The target was the regulatory protein RecX from Mahella, possibly a single domain of it: MHKRSQPPSAEALLLKFLSYRQRSRHEIEQYLRNKGCADEDISDLINKYQDMGYINDSAFADMWIRERMRFNPKGYAAICAELYAKGVDRDIIDQAWREAQIDERGIARELIERRFDKHDKEAMPKAMAFLIRRGFNRSMAYAIVKNFFVEGTEDDR

The starting design was a minibinder of 66 residues: MSEREIRDLAYELEQLLRRLPLLLAVAALEPGGDSVPEEIEELLRAMFRVLKRLRQFRREERRRRR

The predicted pose of the binder on its target:
Amino acid sequence: MHKRSQPPSAEALLLKFLSYRQRSRHEIEQYLRNKGCADEDISDLINKYQDMGYINDSAFADMWIRERMRFNPKGYAAICAELYAKGVDRDIIDQAWREAQIDERGIARELIERRFDKHDKEAMPKAMAFLIRRGFNRSMAYAIVKNFFVEGTEDDR
Amino acid sequence: MSEREIRDLAYELEQLLRRLPLLLAVAALEPGGDSVPEEIEELLRAMFRVLKRLRQFRREERRRRR
Repeated sequence: MHKRSQPPSAEALLLKFLSYRQRSRHEIEQYLRNKGCADEDISDLINKYQDMGYINDSAFADMWIRERMRFNPKGYAAICAELYAKGVDRDIIDQAWREAQIDERGIARELIERRFDKHDKEAMPKAMAFLIRRGFNRSMAYAIVKNFFVEGTEDDR
Repeated sequence: MSEREIRDLAYELEQLLRRLPLLLAVAALEPGGDSVPEEIEELLRAMFRVLKRLRQFRREERRRRR
């Protein structure tokens, strides 16, 4: 029996790539293309494993949102940008976000409470910038920051 | 709070269970692959750890309800 080290097949590469975590369709296309797989083989494999339920951008988006909220909470704009960079369609992102029932205001409030002192009014612009960078929209960020710094002062009266 | 812990454990187990058919399929396609049996063993160990945590959690819940 002739034995020599052979490169893995495109299918073996795909299955191994999927075994580490769920992947977006776009991630799979880029990965297999970078491995030198022919476009026809990539298309055929994606169709096959999509039909079997192993390639599913909705499931990928759900996984992504869960992992972010568990380990590094962010607002909608940041999550949407990350999923969009992974090639997930906007409609899929929005549906996954809706289904996750994220308490976005609660997350933003907790992030501010952990990092800022409500009596340090000079920090309000920094708190605002922090929430914007974490993906919270401007009106939500303003409401959270105002409530945290202004109502804290009123409570001290 | 306890229900969040159960949901987190169930999610973790679901992710581990998803990996097993994929690793088995790799083994079928690449029978000379040395790392796949080791990866399956590690996956099974991870699953048992999740189950152990679930049993411990349920024992703690029963004590609190007395």

The binder's first helix lay across a largely helical site. Binder residues Leu22, Leu23, Val26 and Leu29 covered a patch formed by target Glu11, Leu15, Lys16, Leu18, Ser19 and Tyr54. On one side, binder Tyr11 rested against target Arg66; on the other, Glu39 of the binder's second helix paired with target Lys16.

All structures and outcomes were computed, the effect of each change being inferred from a predicted complex rather than measured. Each round modified the parent, the best design so far, and only a predicted improvement replaced it.

Round 1 combined L22I and E30Q, and the parent was predicted to remain the better binder. Binder Leu22 had lain against target Leu18, Ser19 and Tyr54, and binder Glu30 against target Pro8 and Ala12. Isoleucine branches close to the backbone and may have fitted less well, but the variant could not be placed reliably, leaving the cause open.

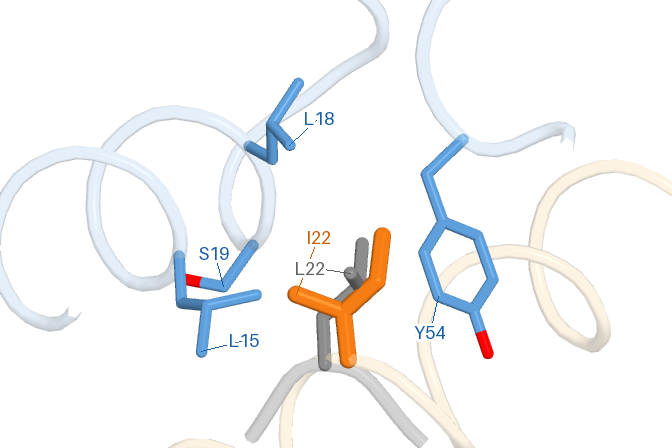
L22I beside target Leu15, Leu18, Ser19 and Tyr54, with the old side chain gray, the new one orange and target residues blue. Throughout, dashed lines are the polar contacts of just the one model drawn; only those that persist from model to model count as bonds in the text.

Round 2 made A25M, which improved predicted binding and was carried forward. Binder Ala25 had only grazed target Leu15, whereas methionine packed against both Leu15 and Tyr54. The long, flexible side chain probably filled hydrophobic space that a methyl group had left empty.

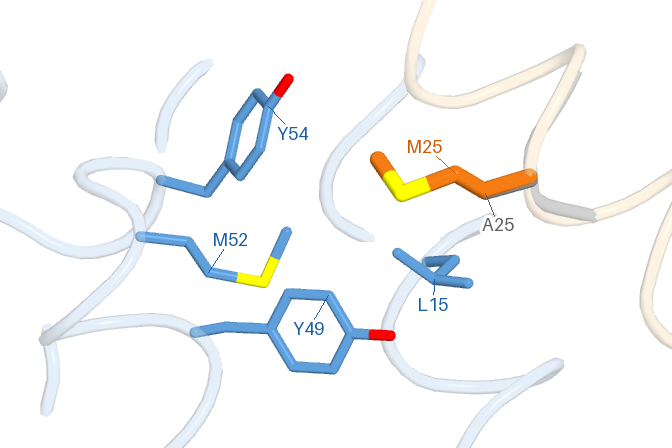
A25M with target Leu15, Tyr49, Met52 and Tyr54.

Introducing Y11S and E39T in round 3 lowered the predicted affinity. In the parent, binder Tyr11 leaned on target Arg66 and hydrogen-bonded to target Glu67; serine scarcely reached Arg66. Threonine gave up the salt bridge between binder Glu39 and target Lys16. Both flanks thus lost contacts, and either loss could have mattered.

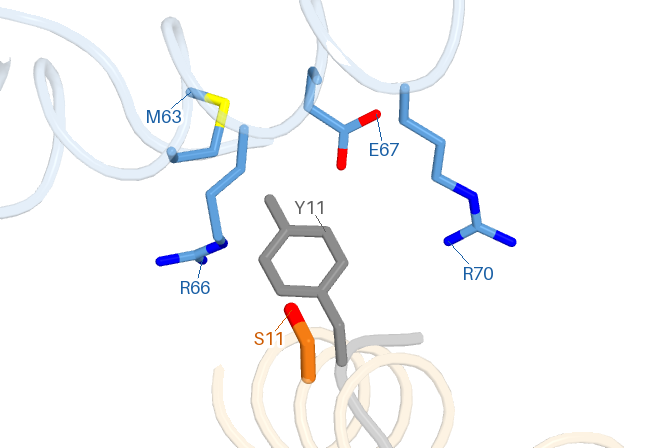
Y11S with target Met63, Arg66, Glu67 and Arg70.

In round 4, R18V and R19H decreased binding according to the model. Binder His19 kept the hydrogen bond to the backbone of target Ser19, but binder Val18, though still touching target Gln22, could not reproduce arginine's bond to the backbone of target Leu18. The binder shifted, gaining salt bridges to target Arg66 and Arg70 while its Met25 left target Tyr54. The new charge pairs apparently did not compensate.

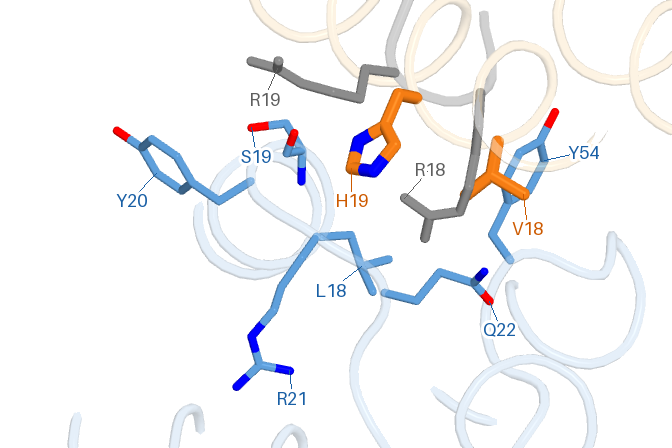
R18V and R19H with target Leu18, Ser19, Tyr20, Arg21, Gln22 and Tyr54.

Round 5 paired L23E with L29M, and the predicted consequence was a large loss of binding. The binder's leucines had covered target Ser19 and Glu11, respectively. A carboxylate is costly to bury, which made L23E a plausible cause, but no dependable arrangement of the complex emerged to test that idea.

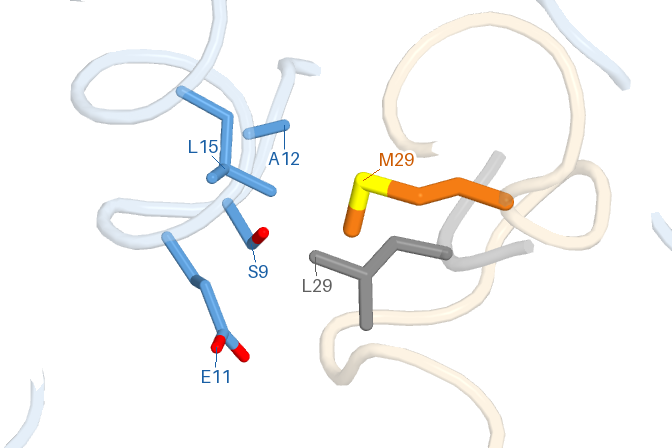
L29M with target Ser9, Glu11, Ala12 and Leu15.

With E12D and G33N, the round 6 variant was predicted to outperform the parent, and it took its place. Binder Glu12 had made no lasting contact, but the shorter aspartate formed a salt bridge with target Arg70, perhaps because its charge was better positioned. Binder loop residue 33 stayed clear of the target before and after, although an indirect contribution could not be excluded.

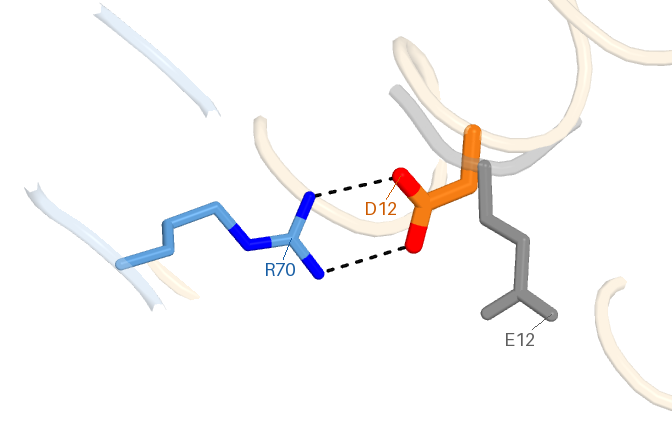
E12D with target Arg70.

Judged against this parent, L22M and V26L in round 7 conferred better predicted binding, and both were kept. Binder Met22 retained leucine's partners, target Leu18, Ser19 and Tyr54, while binder Leu26 added target Ala12 to valine's Leu15 and Lys16. Binder Pro21 and Met25 also gained contacts with target Tyr54 and Tyr49, respectively, though binder Glu30 left target Pro8. Together, the longer side chains seemed to fill the central patch more completely.

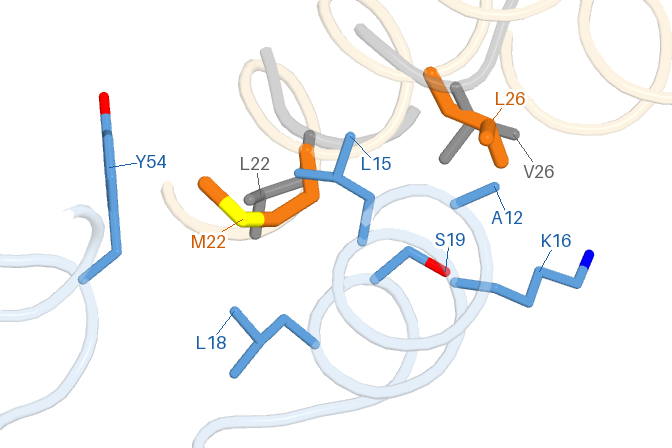
L22M and V26L with target Ala12, Leu15, Lys16, Leu18, Ser19 and Tyr54.

Round 8 introduced Y11D and R18F, which raised the predicted affinity and gave a new parent. Binder Arg18 had by then touched only target Gln22; phenylalanine spread across target Leu18, Arg21, Gln22 and Tyr54, plausibly extending the hydrophobic core. Binder Asp11 added a salt bridge to the existing contact with target Arg66. Binder Glu14 also paired with that arginine, and binder Asp8 made a backbone hydrogen bond with target Arg70, while binder Gln15 lost its bond to target Gln22.

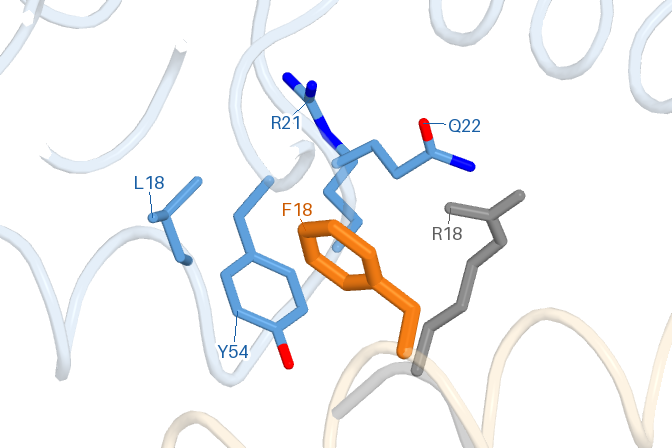
R18F with target Leu18, Arg21, Gln22 and Tyr54.

In the model, D12P and P31A greatly decreased binding in round 9. Proline removed binder Asp12's salt bridge to target Arg70 and, lacking an amide hydrogen, may have distorted the first helix. Binder residue 31 had no steady contact in either form, but alanine could have loosened its loop. The binder moved, drawing its Met25 away from target Met52 and Tyr54.

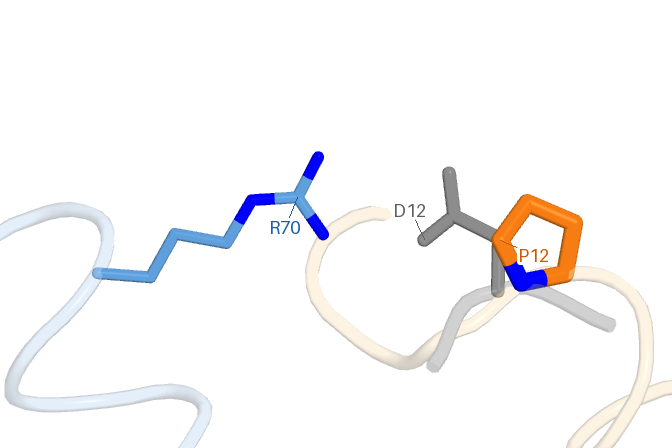
D12P with target Arg70.

Round 10 made D8Y and S35E, with essentially no predicted consequence for binding, so the parent stayed. Binder Tyr8 lost aspartate's salt bridge to target Arg70 but preserved the packing and backbone hydrogen bond. Binder Glu35 merely brushed target Lys16, where serine had made no steady contact.

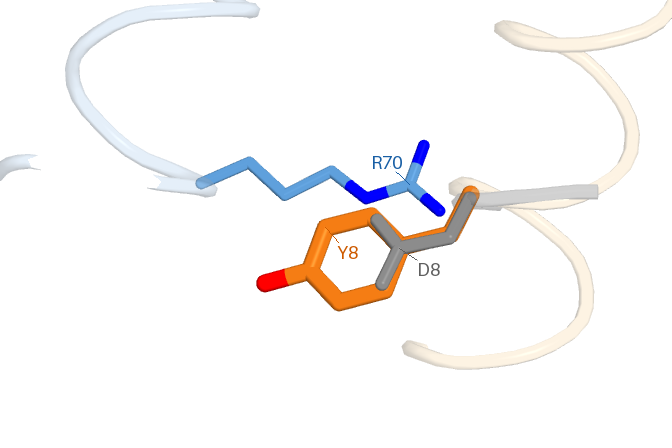
D8Y with target Arg70.

In round 11, R7S and D8Y gave a variant expected to match the parent roughly, and it was set aside. Binder residue 7 engaged the target as neither arginine nor serine, and binder Tyr8 behaved as before. Both rounds suggested that charge at position 8 was dispensable, perhaps because binder Asp12 also paired with target Arg70.

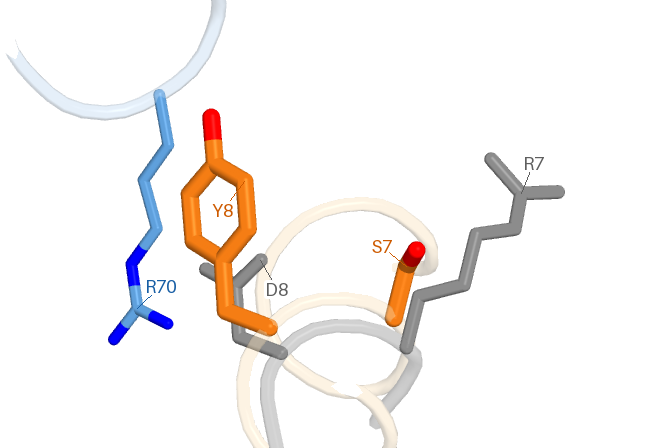
R7S and D8Y with target Arg70.

E14K and Q15L, in round 12, conferred no clear change in predicted binding and were not adopted. Lysine abolished binder Glu14's salt bridge to target Arg66, while binder residue 15 traded contact with target Met63 for target Arg21. Either that salt bridge contributed little, or the leucine offset its loss.

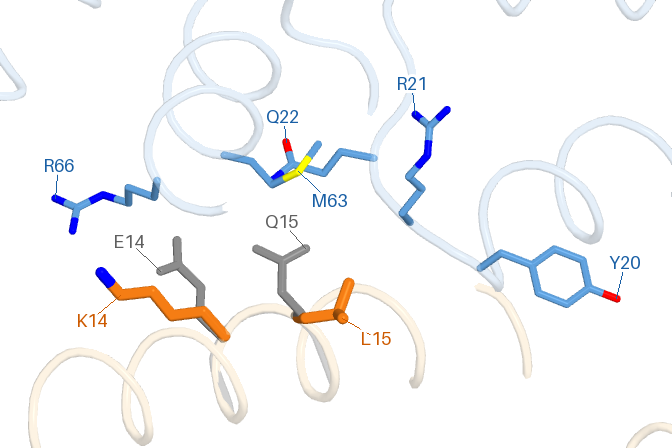
E14K and Q15L with target Tyr20, Arg21, Gln22, Met63 and Arg66.

Introducing M25L and E30L in round 13 sharply lowered the predicted affinity. Binder Met25 had reached target Leu15, Tyr49, Met52 and Tyr54; leucine kept only Leu15 and Tyr49. Binder Leu30 lost glutamate's contact with target Ala12, and the binder shifted, breaking the bridge from its Glu39 to target Lys16. Together with round 2, this suggested that position 25 needed reach as well as hydrophobicity, although E30L may have shared responsibility.

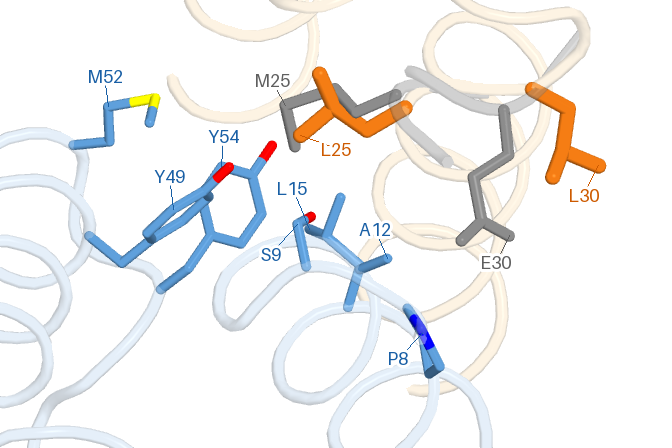
M25L and E30L with target Pro8, Ser9, Ala12, Leu15, Tyr49, Met52 and Tyr54.

Round 14 combined F18R and M22A, which strongly decreased modelled binding. Of phenylalanine's partners, binder Arg18 retained only target Gln22. Binder Ala22 touched target Leu15, Leu18 and Ser19 but no longer Tyr54. Both substitutions therefore withdrew from target Tyr54, probably leaving the core underfilled.

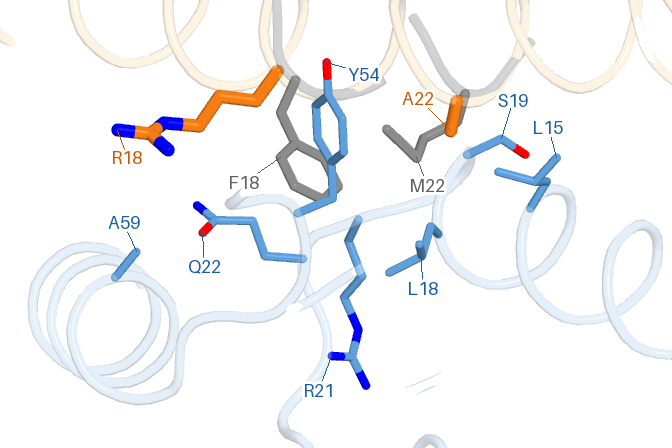
F18R and M22A with target Leu15, Leu18, Ser19, Arg21, Gln22, Tyr54 and Ala59.

For D11A alone, in round 15, the predicted outcome was little difference, and the parent was retained. Alanine lost binder Asp11's salt bridge and hardly met target Arg66. That bridge thus appeared expendable, pointing to R18F as the likelier source of the gain in round 8. It also cast suspicion on E39T in round 3, though the parent had changed since.

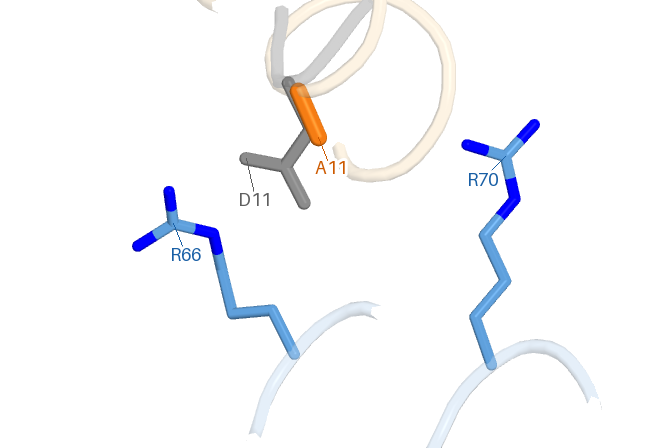
D11A with target Arg66 and Arg70.

With L23Q and L29R in round 16, the parent was predicted to be much the better binder. Binder Gln23 still touched target Ser19, and binder Arg29 exchanged leucine's packing on target Glu11 and Ala12 for a salt bridge to Glu11. However, the binder was displaced, and its Met25 lost target Tyr49, Met52 and Tyr54. The new charge pair seemed a poor trade for that hydrophobic contact.

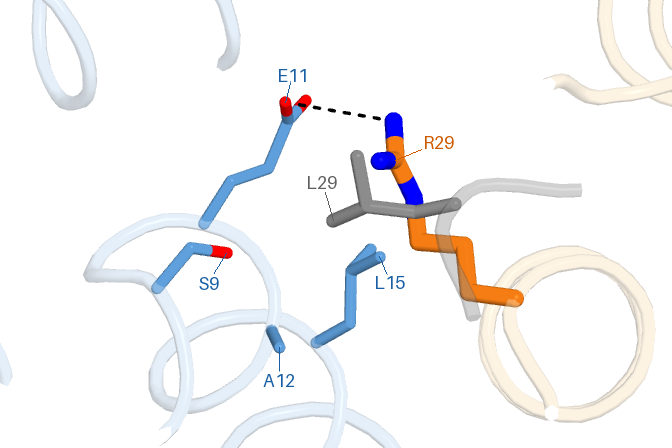
L29R with target Ser9, Glu11, Ala12 and Leu15.

Round 17 made E14V and P31A, which diminished predicted binding. Binder Val14 lost the salt bridge to target Arg66 and just skimmed target Gln22, while binder residue 31 remained out of contact. The binder slid, parting its Glu39 from target Lys16. Since round 12 had tolerated loss of the Arg66 bridge, valine's low helix propensity or a loosened loop was the likelier explanation. P31A had also accompanied a shift in round 9, but was never tested alone.

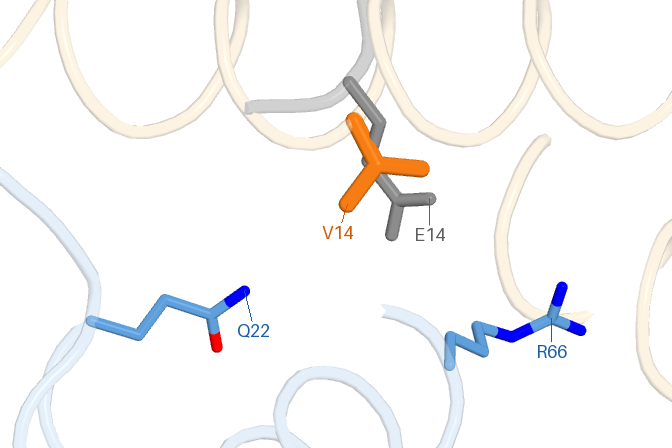
E14V with target Gln22 and Arg66.

Introducing M22H and L23N in round 18 reduced the predicted affinity severely, and no reliable binding position was found. Binder Met22 had packed against target Leu18, Ser19 and Tyr54, and binder Leu23 against Ser19. Polar replacements probably suited this nonpolar packing poorly, though their effects could not be separated.

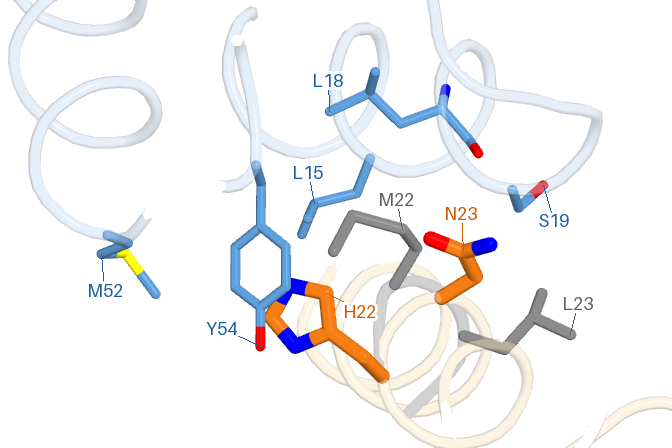
M22H and L23N, laid onto the parent's pose, with target Leu15, Leu18, Ser19, Met52 and Tyr54.

The best design overall was that of round 8, carrying Y11D, E12D, R18F, L22M, A25M, V26L and G33N. It had a confidently modelled interface and was predicted to bind far better than the starting design.

Its sequence was: MSEREIRDLADDLEQLLFRLPMLLMLAALEPGNDSVPEEIEELLRAMFRVLKRLRQFRREERRRRR

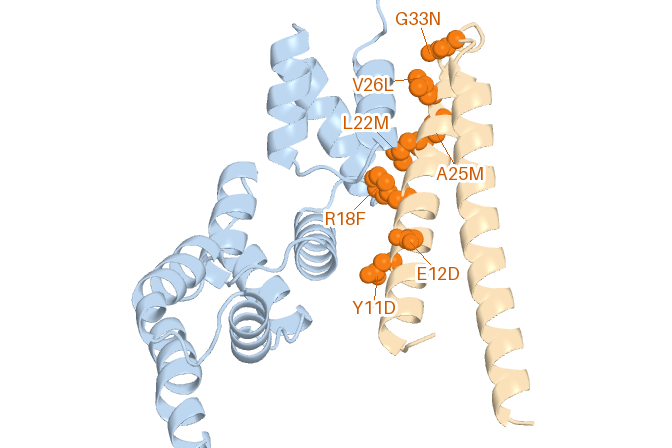
The whole final complex, with the target pale blue, the binder pale orange and side chains that differ from the start as orange spheres.

For this target, the predictions favored a helix presenting large hydrophobic side chains to target Leu15, Leu18, Tyr49, Met52 and Tyr54. On the binder, that meant an aromatic ring at position 18, long and flexible methionines at 22 and 25, and leucines at 23, 26 and 29. Only Met25's benefit was isolated; the others were inferred from paired substitutions.

Around this core, the predictions favored acidic binder residues at position 12, facing target Arg70, and at 39, facing target Lys16. Salt bridges from binder positions 8, 11 and 14 appeared individually optional. The changes to avoid were small or polar residues in the core, proline at position 12 and, less certainly, removal of the loop's Pro31. New salt bridges did not rescue predicted binding in variants that pulled binder Met25 away from target Tyr54.